# Substitutions in an antibody against a helix-turn-helix protein

The starting design is an antibody Fv modelled against the helices of a helix-turn-helix protein from Bacillota.

Target sequence: MMRTSYDDRYRQIAKKIIYYRNLKGFSQEAFAAKIGISKSYLSKIEAPNSTKAYSLDVLFAIADGLEMDIASFFISNK

Starting design: VH: QVQLVQSGAEVKKPGASVKVSCKAFGYTLTSSYIHWVRQAPGQGLEWVGWIYAGDGETNYAQKFQGRVTMTRDTSISTAYMELSRLRSDDTAVYYCARSISRAFILDIWGQGTMVTVSS VL: DIQMTQSPSSVSASVGDRVTIACRASESTKQKANWYQQRPGKAPQLLIYANKYLESGVPSRFSGSGSGTDFTLTINSLQPEDFATYYCQQSYDGTVTFGGGTKLEIK

The two are predicted to dock like this:
Amino acid sequence: MMRTSYDDRYRQIAKKIIYYRNLKGFSQEAFAAKIGISKSYLSKIEAPNSTKAYSLDVLFAIADGLEMDIASFFISNK
Amino acid sequence: QVQLVQSGAEVKKPGASVKVSCKAFGYTLTSSYIHWVRQAPGQGLEWVGWIYAGDGETNYAQKFQGRVTMTRDTSISTAYMELSRLRSDDTAVYYCARSISRAFILDIWGQGTMVTVSS
Amino acid sequence: DIQMTQSPSSVSASVGDRVTIACRASESTKQKANWYQQRPGKAPQLLIYANKYLESGVPSRFSGSGSGTDFTLTINSLQPEDFATYYCQQSYDGTVTFGGGTKLEIK
Repeated sequence: MMRTSYDDRYRQIAKKIIYYRNLKGFSQEAFAAKIGISKSYLSKIEAPNSTKAYSLDVLFAIADGLEMDIASFFISNK
Repeated sequence: QVQLVQSGAEVKKPGASVKVSCKAFGYTLTSSYIHWVRQAPGQGLEWVGWIYAGDGETNYAQKFQGRVTMTRDTSISTAYMELSRLRSDDTAVYYCARSISRAFILDIWGQGTMVTVSS
Repeated sequence: DIQMTQSPSSVSASVGDRVTIACRASESTKQKANWYQQRPGKAPQLLIYANKYLESGVPSRFSGSGSGTDFTLTINSLQPEDFATYYCQQSYDGTVTFGGGTKLEIK
């Protein structure tokens, strides 16, 4: 199995997702319902120690559900 | 801000076709479903079908199968619905509406396009 | 094919009243219901999604509940701007179905 070093990048994206979801006033459950994924799946995506790999399609769905440009999850601005 | 803007009202004769446009602003069209929903005067909402703007997959209500075609032009962020062989009972306001998933929660609606079919 | 039956078809009420609108699916699909408000001459707007979650900007006097085949929308303190037609909606097997609507009129 090829080893990857992307864990820190996924953690940074997770922090951005949590930040913007809370800013928009969504619980995990309400947001997951809105974008058509399970709360459990969203919880794994947002977990600070998650090894969950997910597709760009999922990240696009999250961005669209927050009404945001996907680039916002990658920009360091805090 | 996210919005859907539709083309203007149409008056058609029976047997003609109509094509209504729905332009998306403020979000990426290709990550969404565009639904078409019509409402005859004084009546309720009737689902016509959807297109997934990412790949062009469509699903039409059985009542409209064979008469409706839904398309999109991703270069101008626009979805279309074409209804052929028009009848007087196709007179309605036609709405486009977005959903971002197969939960089919219609969270953004266009303003509607009145289509009148009369002799 | 799923049918959604709304009741009542119309209701007359006063400002400040509590109003409950019911929606019943013809069979259980384990799907959740969404609710839309339509003011006269305007497009529908999403009000409640997945049985109970308020769309952004919707006042807290609106609430939703339901399970199985039975779904409800409640307005706890009716305001003048709430006089509109309300539609429930489900999806099933890639299709979408609306209830017949409930017209809420001022008494």

H: and L: mark the antibody's heavy and light chains, each numbered sequentially; unprefixed residues are the target's. L:Tyr49 and L:Tyr53 lie along the helix bearing Glu29, Ala30 and Ala33, while L:Glu55 forms a salt bridge with Lys34. CDR-H3 covers Lys34 and Ile35, H:Ser31 hydrogen-bonds to Asp64, and H:Val2 touches Glu67.

Every structure and outcome here is computed, not measured in a laboratory. Each variant is built from and compared with the template, the best design so far.

## 1. What does L:p.Tyr49Glu do?

Prediction: A large loss. This framework tyrosine hydrogen-bonds to the Ala30 backbone and rests against Ala33 and Lys34. With glutamate, the antibody cannot be placed reliably, suggesting that a negative charge near Lys34 does not replace the ring.

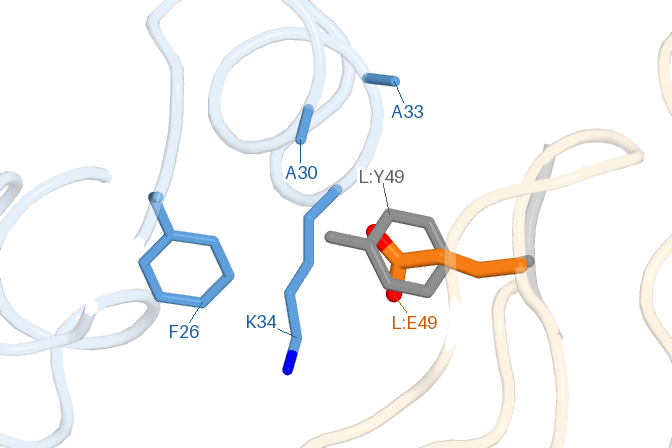
L:p.Tyr49Glu is overlaid on the template's pose, old side chain gray and new orange, with target residues Phe26, Ala30, Ala33 and Lys34 blue. Only one of the repeated predictions is pictured each time, with dashes for its possible hydrogen bonds; only those that persist from model to model count as bonds in the text.

## 2. How does L:p.Tyr49Lys fare?

Prediction: It is expected to destabilize the complex greatly, again leaving no dependable pose. Both charges fare badly, so the missing tyrosine is the likely common cause.

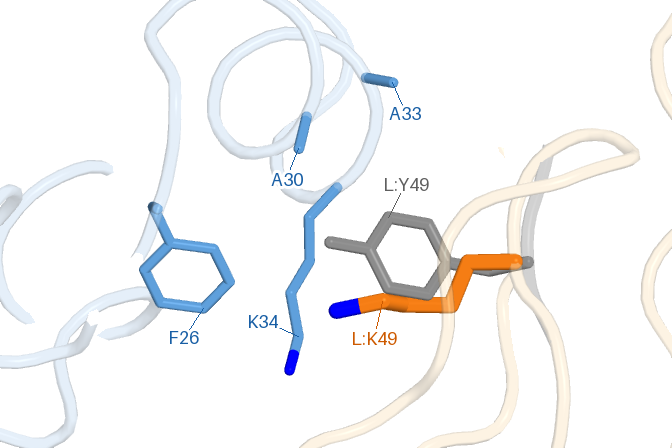
L:p.Tyr49Lys is overlaid on the template's pose near Ala30, Ala33 and Lys34.

## 3. What follows from H:p.Ser31Tyr?

Prediction: Little change. This CDR-H1 position trades its hydrogen bond to Asp64 for packing against Phe60, apparently an even exchange. The template keeps serine.

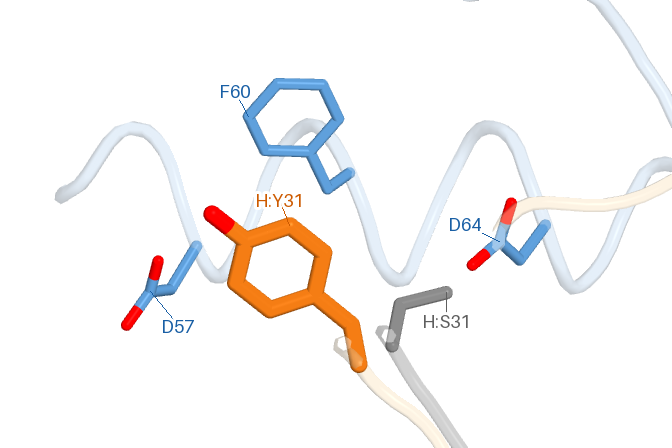
H:p.Ser31Tyr appears with Asp57, Phe60 and Asp64.

## 4. Does H:p.Thr28Tyr matter?

Prediction: Not appreciably, and the template stands. The CDR-H1 threonine has no steady target contact, whereas tyrosine hydrogen-bonds to Asp69, and H:Asp107 now meets Lys34. Extra contacts need not improve a design.

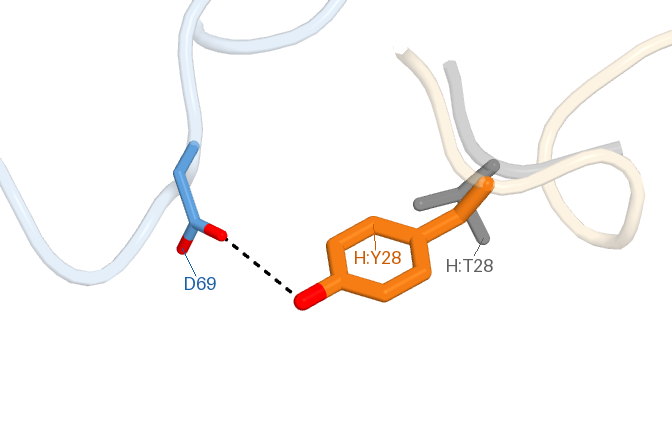
H:p.Thr28Tyr is shown beside Asp69.

## 5. What is the effect of H:p.Ala53Leu?

Prediction: A gain, making this the template. Neither side chain at this CDR-H2 position steadily touches the target. Elsewhere, H:Ile100 reaches Ala61 and H:Asp107 gains packing and a salt bridge with Lys34, while L:Tyr53 loses its hydrogen bond to Glu29. Leucine may act indirectly, by adjusting neighbouring loops.

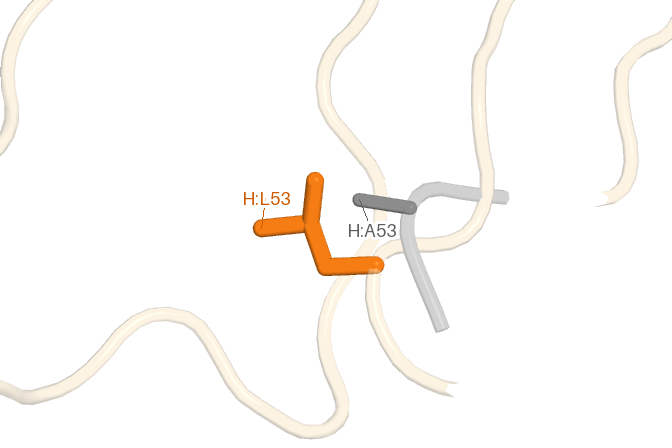
H:p.Ala53Leu is shown with no target residue close enough to draw.

## 6. What happens with H:p.Ile105Phe?

Prediction: A loss. This CDR-H3 position still contacts Lys34, and L:Tyr53 regains its bond to Glu29. However, H:Ile100 no longer packs against Ala61, nor H:Asp107 against Lys34, and H:Ser101 loses a hydrogen bond to the Ile35 backbone. The bulkier ring may displace the loop.

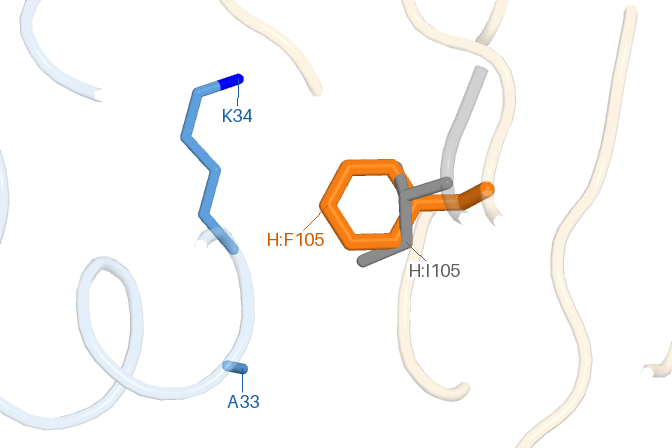
H:p.Ile105Phe appears with Ala33 and Lys34.

## 7. How do L:p.Tyr49Glu and L:p.Tyr53Arg fare together?

Prediction: A large loss. Charged side chains replace two rings that together cover Glu29, Ala30, Ala33 and Lys34, and no reliable pose emerges. The glutamate was already damaging alone, so the part played by arginine in CDR-L2 is unknown.

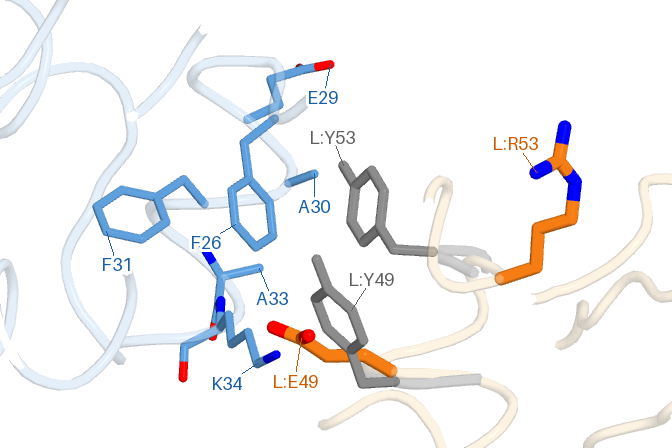
L:p.Tyr49Glu and L:p.Tyr53Arg are overlaid on the template's pose near Glu29, Ala30, Ala33 and Lys34.

## 8. What does H:p.Ser101Glu do?

Prediction: It is expected to destabilize the complex severely. The CDR-H3 serine hydrogen-bonds to the Ile35 backbone; with glutamate, the antibody's placement becomes uncertain. A longer, charged side chain lacking a hydroxyl probably suits this close approach poorly.

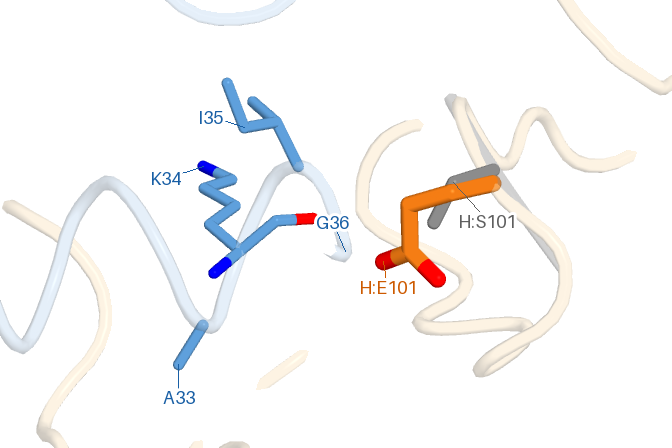
H:p.Ser101Glu is overlaid on the template's pose near Lys34, Ile35 and Gly36.

## 9. What comes of pairing H:p.Ile105Val with L:p.Tyr53Phe?

Prediction: The pair is expected to stabilize the complex, and both enter the template. Valine only grazes Ala33 and Lys34, where isoleucine pressed against Lys34. Phenylalanine keeps tyrosine's contacts with Glu29, Ala30 and Ala33, so the hydroxyl seems dispensable. L:Lys52 also gains a salt bridge with Glu29. Neither substitution can be credited alone.

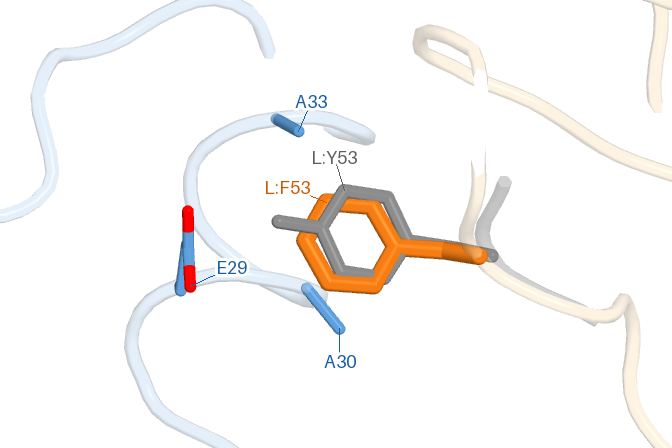
L:p.Tyr53Phe appears with Glu29, Ala30 and Ala33.

## 10. What do H:p.Thr30His and L:p.Glu55Lys do together?

Prediction: A large loss. H:Thr30 in CDR-H1 rests against Phe60 and L:Glu55 in CDR-L2 pairs with Lys34, but neither replacement holds a target contact. H:Ser31 also loses its bond to Asp64. Repulsion between the new lysine and Lys34 is plausible, though the two substitutions are not separated.

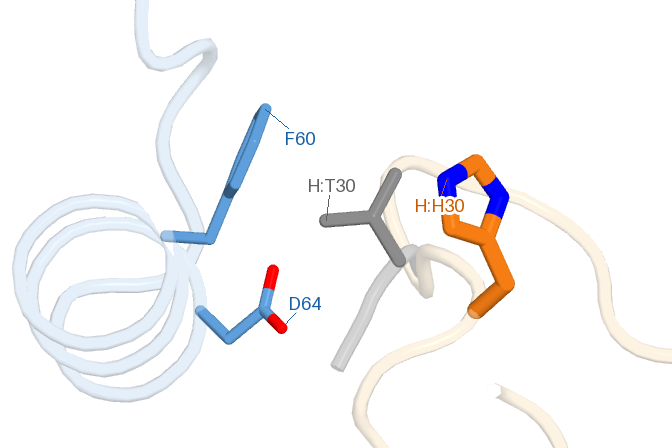
H:p.Thr30His is shown beside Phe60 and Asp64.

## 11. What about H:p.Val105Phe with L:p.Tyr49Val?

Prediction: Together they bring a large predicted loss, with no trustworthy pose. Valine cannot reproduce tyrosine's hydrogen bond to Ala30, and phenylalanine adds bulk where H:Val105 only brushes the helix. Both positions have proved sensitive, so either may contribute.

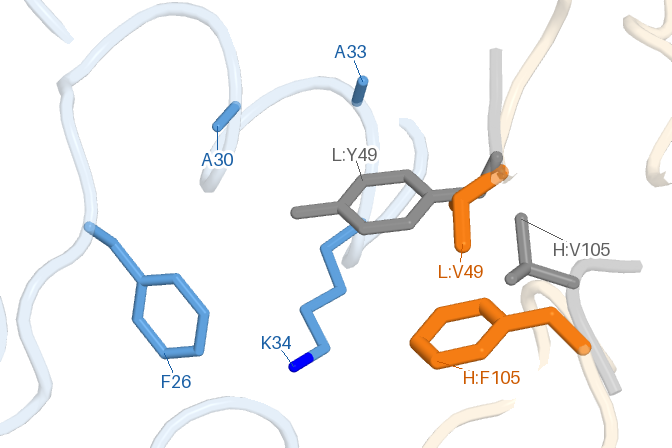
L:p.Tyr49Val and H:p.Val105Phe appear with Phe26, Ala30, Ala33 and Lys34.

## 12. How does H:p.Thr30Arg fare?

Prediction: About the same as the template, which is retained. Threonine's packing against Phe60 gives way to a glancing contact with Asp64. That packing appears expendable, which points to the charge reversal as the trouble in variant 10 without proving it.

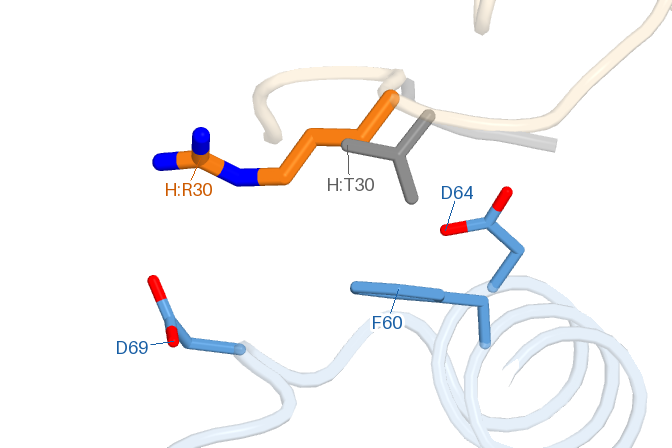
H:p.Thr30Arg is shown with Phe60, Asp64 and Asp69.

## 13. Does L:p.Phe53Ala matter?

Prediction: Yes, the predicted loss is large. Removing the ring that covers Glu29, Ala30 and Ala33 leaves no convincing pose. The target's small alanines probably expose a shallow surface that takes a broad side chain to cover.

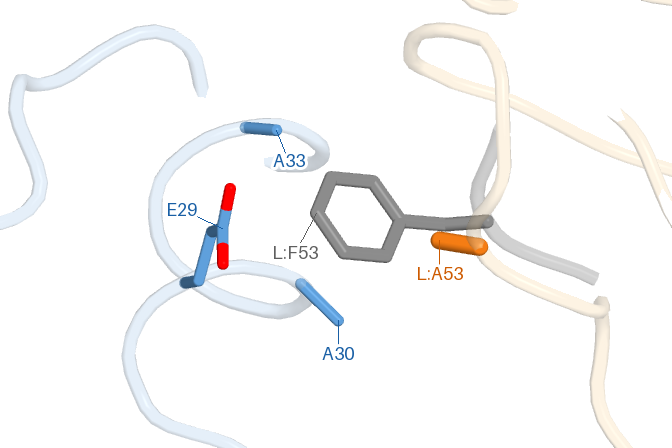
L:p.Phe53Ala appears beside Glu29, Ala30 and Ala33.

## 14. What happens with H:p.Ala103Ser?

Prediction: It is expected to stabilize the complex and joins the template. The CDR-H3 alanine only skims Ala33, Lys34 and Gly36. Serine hydrogen-bonds to the Lys34 backbone and lies against Ile35, probably anchoring the loop at the helix end with little added bulk. Meanwhile, H:Ser31 gains contact with Ala61 and loses a hydrogen bond to Asp64.

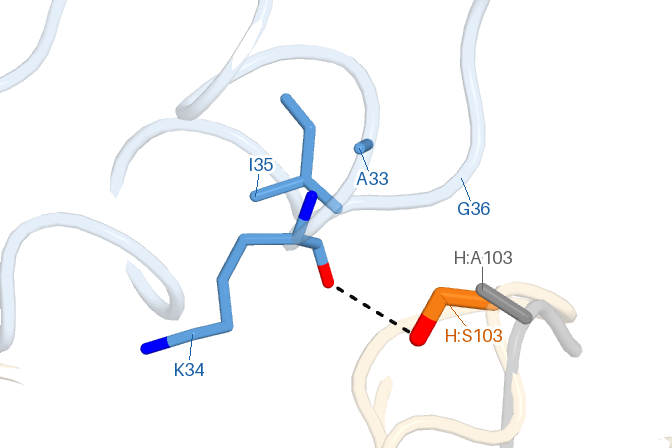
H:p.Ala103Ser is shown with Ala33, Lys34, Ile35 and Gly36.

## 15. What is the effect of H:p.Asp55Ser?

Prediction: Essentially neutral, so the template keeps aspartate. Neither residue at this CDR-H2 position steadily contacts the target, which may explain why removing the charge matters little.

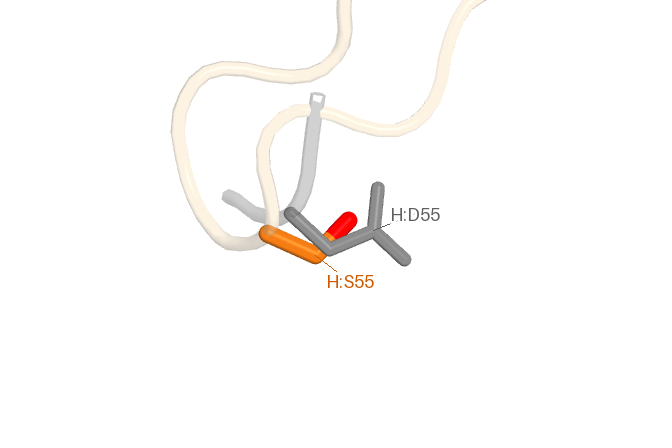
H:p.Asp55Ser is shown with no target residue in drawing range.

## 16. What follows from H:p.Leu53Ala?

Prediction: A loss, so leucine stays. Again neither side chain holds a target contact. H:Ser31 regains its bond to Asp64, but H:Tyr27 loses its packing against Asp64 and Glu67, and H:Thr30 against Phe60. The reversal supports an indirect role for leucine, perhaps in positioning CDR-H1.

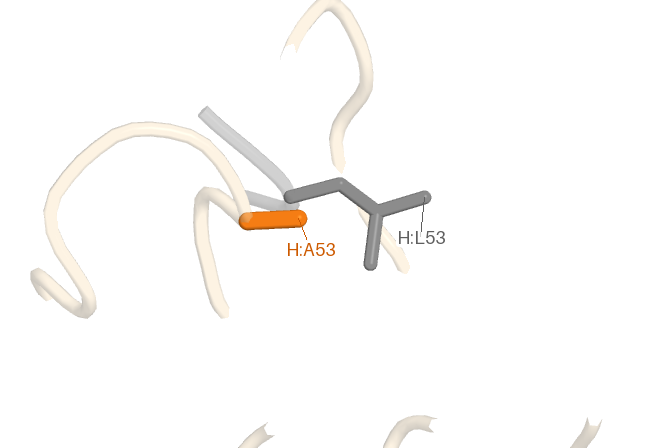
H:p.Leu53Ala is shown with no target residue near enough to draw.

## Which design comes out best?

Variant 14 does, carrying H:p.Ala53Leu, H:p.Ala103Ser, H:p.Ile105Val and L:p.Tyr53Phe. It shows a large predicted gain over the start, with moderate confidence in the modelled interface.

Final design: VH: QVQLVQSGAEVKKPGASVKVSCKAFGYTLTSSYIHWVRQAPGQGLEWVGWIYLGDGETNYAQKFQGRVTMTRDTSISTAYMELSRLRSDDTAVYYCARSISRSFVLDIWGQGTMVTVSS VL: DIQMTQSPSSVSASVGDRVTIACRASESTKQKANWYQQRPGKAPQLLIYANKFLESGVPSRFSGSGSGTDFTLTINSLQPEDFATYYCQQSYDGTVTFGGGTKLEIK

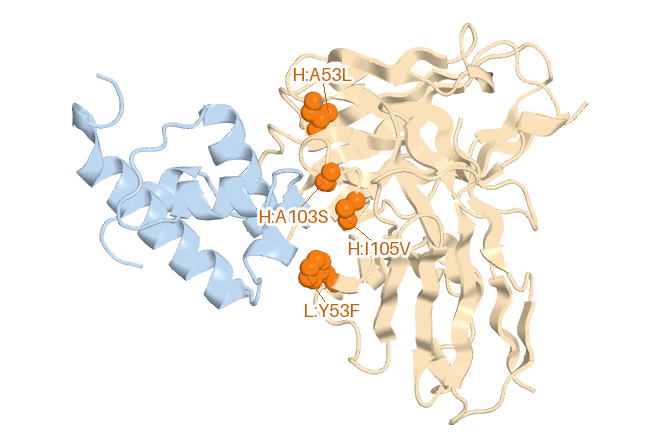
The final complex shows the target pale blue and the binder pale orange, with side chains that differ from the start as orange spheres.

## What does this target want from a binder?

The predictions favor aromatic cover for the helix from Glu29 to Lys34: L:Tyr49, which also hydrogen-bonds to the Ala30 backbone, and L:Phe53. Complementary charges flank these rings, with L:Glu55 and H:Asp107 pairing with Lys34, and L:Lys52 with Glu29.

In CDR-H3, they favor small polar residues, H:Ser101 and H:Ser103, near the helix end, a compact aliphatic residue such as H:Val105, and hydrophobic H:Ile100 against Ile35 and Ala61. In CDR-H1, H:Tyr27, H:Ser31 and H:Ser32 surround Asp64 with hydrogen bonds, and H:Leu53 in CDR-H2 seems to help indirectly.

The predictions argue against replacing either light-chain ring with a small or charged residue, putting glutamate at H:101 or phenylalanine at H:105, and, less certainly, placing a positive charge at L:55, opposite Lys34.